The target was an SHSP domain-containing protein from flowering plants (Mesangiospermae), possibly just one domain of it: FREDSMVIDVGEPADWVKINVRQTKECFEIYALVPGLLREEVHVQSDPAGRLVITGDPDQPDNPWGITAFKKVINLPLRIDPHQTSAVVTLHGQLFVRAPFGHPDM

The starting binder was this nanobody: EVQLVESGGGLVQPGGSLRLSCAASGYTSSIQIMGWYRQAPGKGREFVAAIFIGGATNYADSVKGRFTISRDNSKNTVYLQMNSLRAEDTAVYYCAAHLAGRGYDPYWGQGTQVTVSS

Residues are numbered sequentially along each chain, with no antibody numbering scheme. Every structure here was computed, and every statement about binding is a prediction from the modelled interface, not a measurement.

The site lay mostly in the target's loops. The nanobody's CDR1 rested on target P35, its CDR2 reached W16, L33, P35, W65 and I67, and its CDR3 met G36, E41, H92 and the loop from Q60 to W65. Framework residue Y37 hydrogen-bonded to the backbone of target P64. This design was the first baseline, meaning the best so far, on which each variant was built and against which it was judged.

For the variant with Q32S and G54A, predicted affinity declined sharply. Binder Q32, in CDR1, had rested against target P35, while G54, in CDR2, had only grazed target K18 and L33. The variant could not be placed on the target with confidence. Serine may have been too short, or the loop may have needed glycine's flexibility, but the two effects could not be separated.

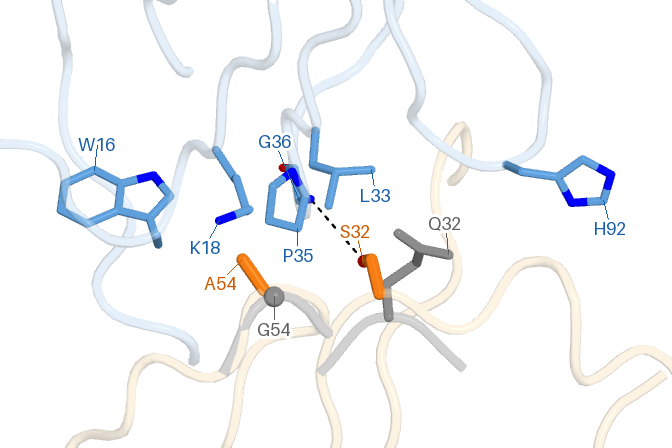
Q32S and G54A near target K18, L33 and P35, with old side chains gray, new ones orange and target residues blue. Throughout, dashed lines are the polar contacts of just the one model drawn; the text goes by what most predictions agree on, which may be fewer bonds.

Next came A50I, in CDR2, and the computed verdict was a gain. Both alanine and isoleucine lay against target W65, but the larger side chain probably covered the indole ring better. Nearby, binder I33 took over from F52 in touching target I67, and binder Y104 gained a backbone hydrogen bond to W65. A50I was carried forward into the new baseline.

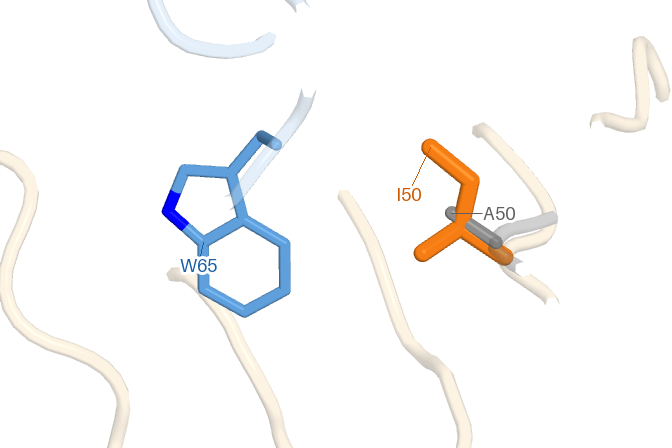
A50I beside target W65.

The outcome of S29G with Y104T was a predicted loss of binding. In CDR1, position 29 gave up its backbone hydrogen bond to target H92. In CDR3, tyrosine had hydrogen-bonded to target E41 and leaned on Q60 and N63. Threonine hydrogen-bonded to Q60 and kept the backbone bond to W65, but lost the rest. The missing ring was a plausible cause, though glycine may have contributed.

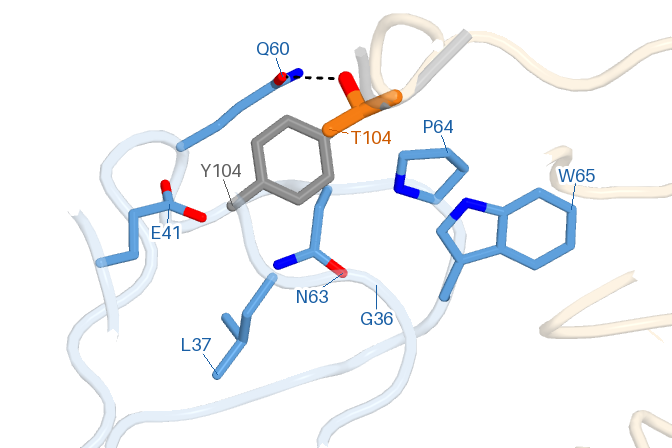
Y104T among target E41, Q60, N63 and W65.

Applied to the baseline, I33F was predicted to be severely detrimental. Binder I33, in CDR1, had nestled among target P35, W65 and I67, and with phenylalanine no reliable binding pose emerged. Both residues are hydrophobic, so the likely problem was shape: a rigid ring in a space that suited a compact, branched side chain.

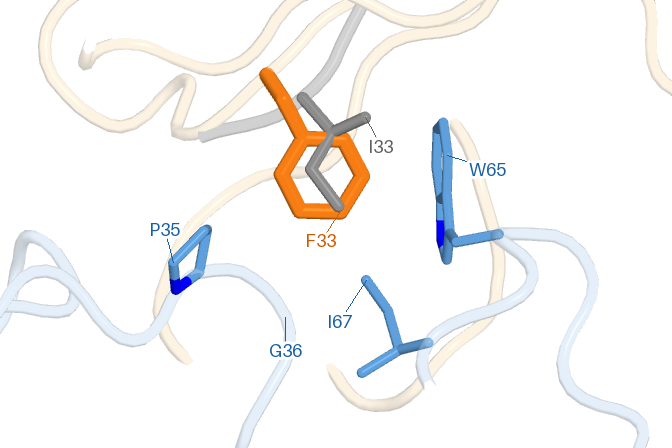
I33F with target P35, G36, W65 and I67.

With F52N and A100I, modelled affinity fell steeply. Binder F52, in CDR2, had lain against target W16 and P35, and A100, in CDR3, against target H92. The modelled complex became too uncertain to read contacts from. Asparagine would be a poor substitute for an aromatic ring on that nonpolar surface, and isoleucine might have crowded its neighbours, so either could have been responsible.

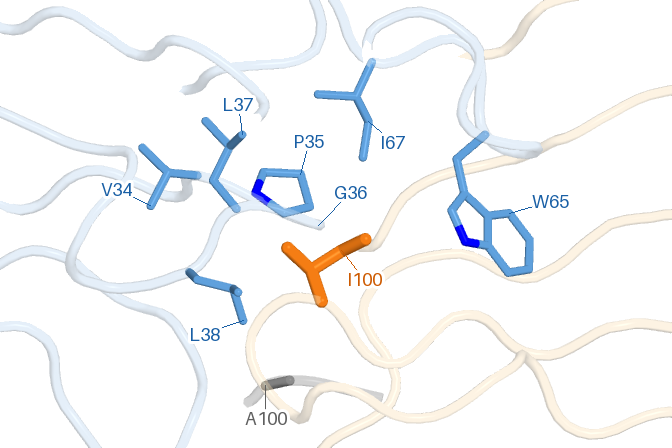
A100I laid onto the baseline's pose, near target residues V34 to L38.

For R102K with P106L, both in CDR3, the predicted verdict was a loss. Arginine had only brushed target L38, and lysine made no lasting contact. Leucine still met target P64 and W65, as proline had, but binder A96 slipped off W65 and H98 off target G36, while target I67 switched from binder I33 to F52. Perhaps proline had helped hold the loop's shape, although it was never changed alone.

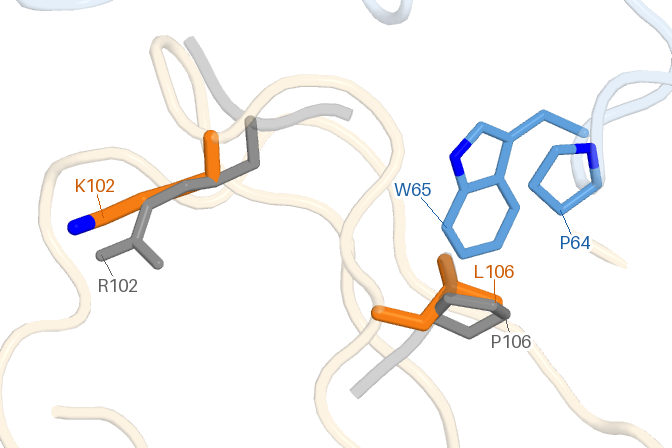
P106L and R102K, with target P64 and W65.

Combining I33V and A97P led to a large loss in predicted binding. Binder I33 had touched target P35, W65 and I67, whereas A97, at the base of CDR3, had hardly reached W65. The nanobody adopted a different pose, in which neither new residue kept a stable contact. Proline could have distorted the backbone leading into CDR3, and valine offered less nonpolar surface.

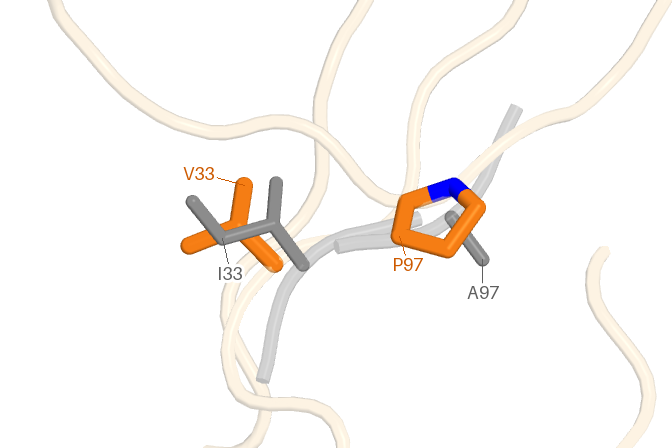
I33V and A97P, with the baseline laid onto this variant's pose and no target residue close enough to be drawn.

On its own, H98L was predicted to be neutral for binding. This CDR3 histidine had contacted target G36 and W65. Leucine kept only W65, while binder Y104 picked up packing against target W65 and I67. The trade apparently evened out, suggesting that histidine's polar ring was dispensable here. The baseline kept H98.

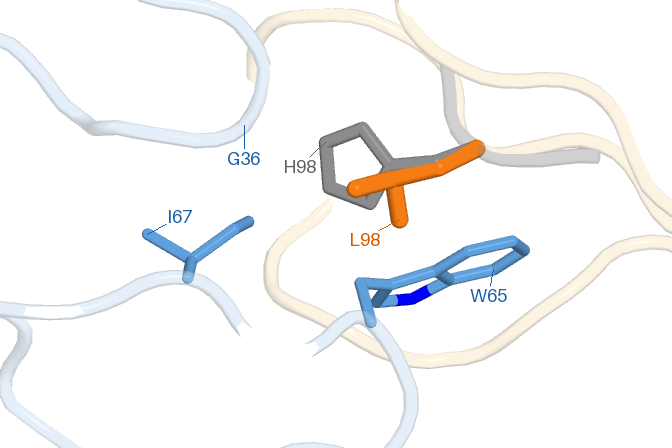
H98L next to target G36, W65 and I67.

For the variant pairing Q32I with H98L, computed affinity dropped a long way. Binder L98 again touched just W65. Isoleucine at 32 still met target P35, but it could not make the glutamine's hydrogen bond to the backbone of target G36. Binder I33 also lost target I67, and a new bond from binder S30 to target H92 did not make up the difference. Since H98L alone had been neutral, this pointed to Q32I, and probably to the missing amide.

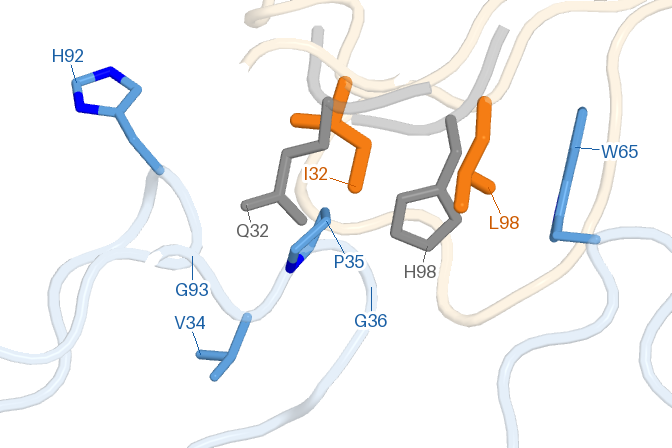
Q32I and H98L around target P35, G36, W65 and H92.

Then came I53Y, in CDR2, and the predicted verdict was a loss. Isoleucine had sat lightly against target L33 and P35. Tyrosine pressed on target L33 and H92, and H92 now met binder Q32 instead of A100. The larger ring may have disturbed the arrangement around that histidine, but the contacts gave no clear explanation.

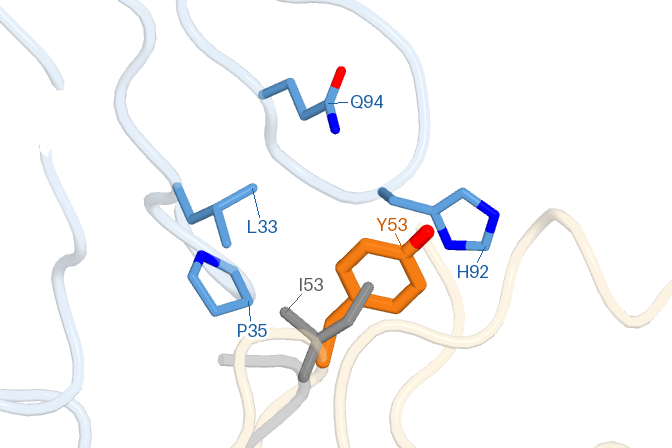
I53Y near target L33, P35, H92 and Q94.

The outcome of I33N was a large loss of predicted binding. Where the binder's isoleucine had packed against target P35, W65 and I67, asparagine only skimmed those three and G36. The side chains are similar in size, so the likely cost came from putting a polar amide in a greasy hollow, with no hydrogen bond in return.

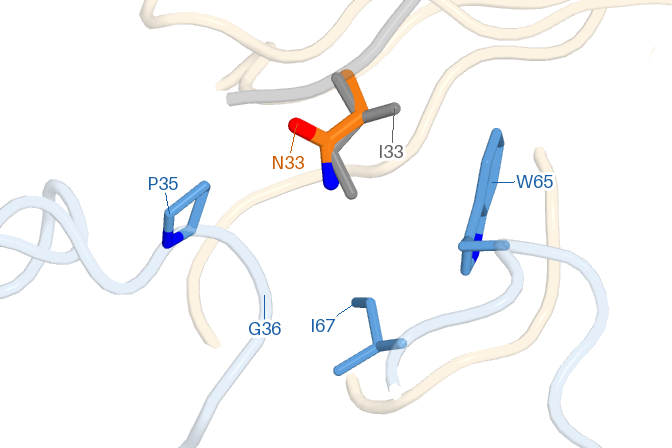
I33N among target P35, G36, W65 and I67.

By itself, G54I was predicted to be detrimental. The binder's glycine had scarcely reached target K18 and L33, while isoleucine packed against both, plus W16 and V17. More contact therefore did not mean a better design. One possibility was that this CDR2 turn preferred a backbone shape that glycine adopts easily, which would also fit the variant containing G54A.

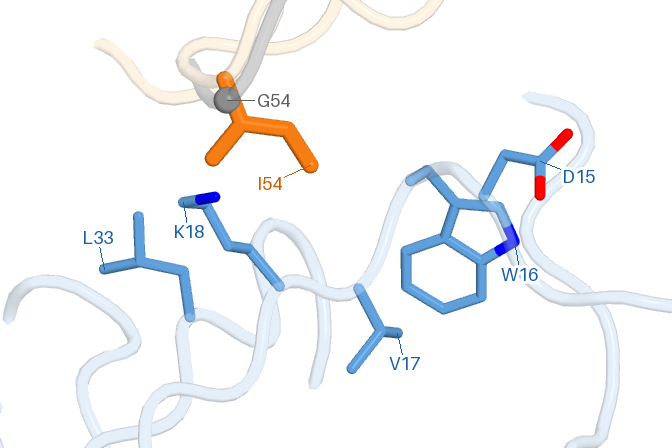
G54I alongside target W16, V17, K18 and L33.

With S29E and I33V, expected affinity declined. Glutamate leaned on target H92 in place of the serine's backbone hydrogen bond, and binder A100 lost its contact there. Valine, one carbon smaller than isoleucine, kept target W65 but lost P35 and I67, so it seemed to underfill the space. Either change could have mattered. Valine did stay on the target this time, which cast suspicion on A97P for the earlier shift in pose.

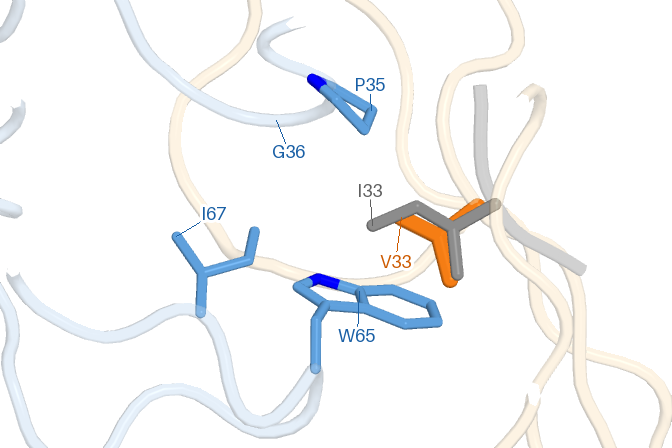
I33V with target P35, G36, W65 and I67.

For A97E, the computed verdict was a heavy loss. The binder's alanine had made only glancing contact with target W65, yet with glutamate no trustworthy pose was found. So little lost contact could hardly explain that. Taken with the A97P variant, it suggested a structural role for a small residue supporting the base of CDR3.

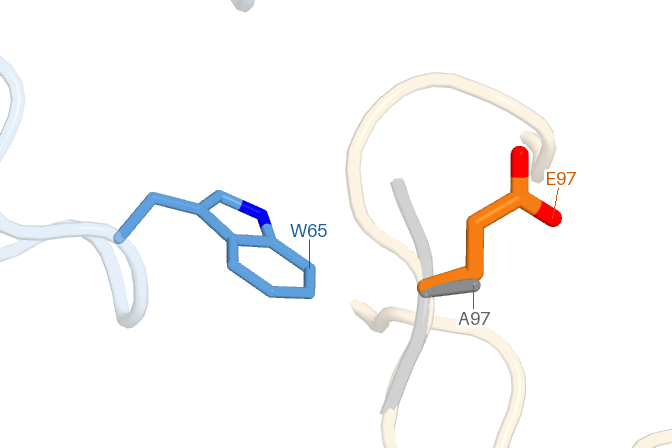
A97E laid onto the baseline's pose, beside target W65.

Making S30F and Y104W together gave a large gain in predicted binding. In CDR1, serine had only grazed target H92, whereas phenylalanine packed against both L91 and H92. In CDR3, tryptophan gave up the tyrosine's hydrogen bond to target E41 but formed one to D59. It kept the Q60 and N63 contacts and the backbone bond to W65, and added packing on target G36, L37, P58, W65 and I67. Its broad ring seemed to bridge two target loops, though the credit belonged to the pair. Both changes joined A50I in the new baseline.

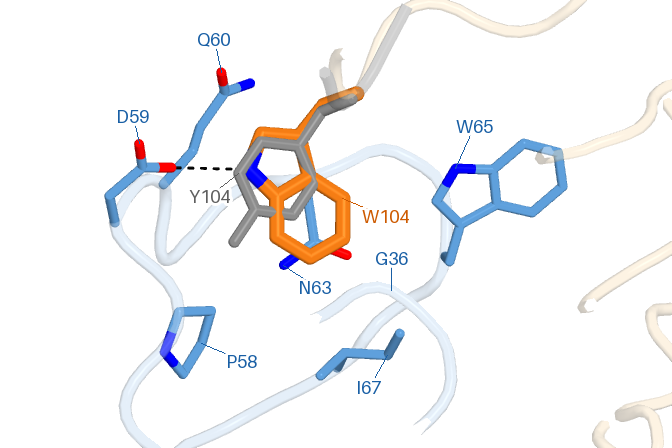
Y104W among target G36, P58, D59, Q60, N63, W65 and I67.

Applied to that baseline, F30S with A100V was predicted to be detrimental. Restoring serine removed the packing on target L91 and left only a light touch on H92. Binder V100 also left H92, merely brushing target L38, and binder I33 and H98 lost target P35 and G36 respectively. This was consistent with a useful role for F30, but valine may have carried its own cost, so neither change was kept.

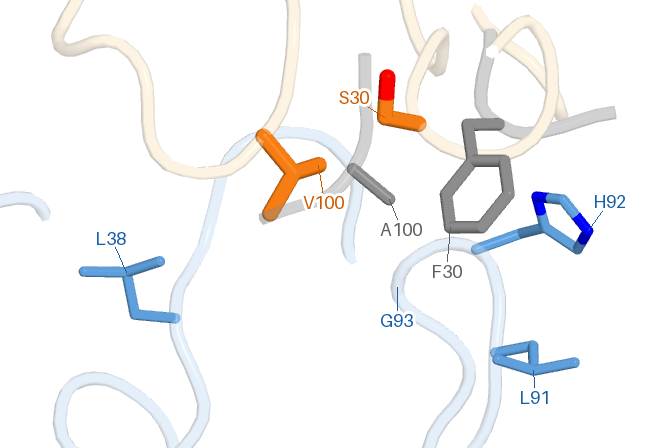
A100V and F30S near target L38, L91, H92 and G93.

The best design overall thus carried S30F, A50I and Y104W. It was predicted to bind far better than the starting nanobody, with a confidently modelled interface: EVQLVESGGGLVQPGGSLRLSCAASGYTSFIQIMGWYRQAPGKGREFVAIIFIGGATNYADSVKGRFTISRDNSKNTVYLQMNSLRAEDTAVYYCAAHLAGRGWDPYWGQGTQVTVSS

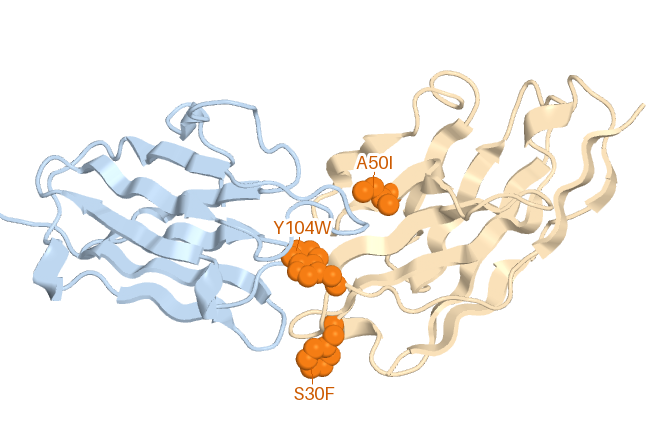
The whole final complex, with the target pale blue, the binder pale orange and the side chains that differ from the start as orange spheres.

So what did this target want? The predictions favored close nonpolar packing around its W65 and P35. Binder I50 improved on alanine against W65, which was also surrounded by binder I33, A96, H98, W104 and P106. Position 33 was particularly demanding: isoleucine did better than the bulkier phenylalanine, the polar asparagine and both variants containing valine. Position 98 accepted either histidine or leucine.

Around that core, the predictions favored aromatic residues: tryptophan at binder 104 between the target's G36 and Q60 loops, phenylalanine at 30 against target L91 and H92, and phenylalanine at 52 against target W16 and P35, although each was only changed alongside another residue. They also favored glutamine at binder 32, probably for its hydrogen bond to the target's G36 backbone.

Finally, the predictions argued against adding bulk simply because a position made little contact. Tyrosine at binder 53, isoleucine at 54 and glutamate at 97 each set the design back, as did both variants that enlarged A100. The safer choices were I53, G54, A97 and A100.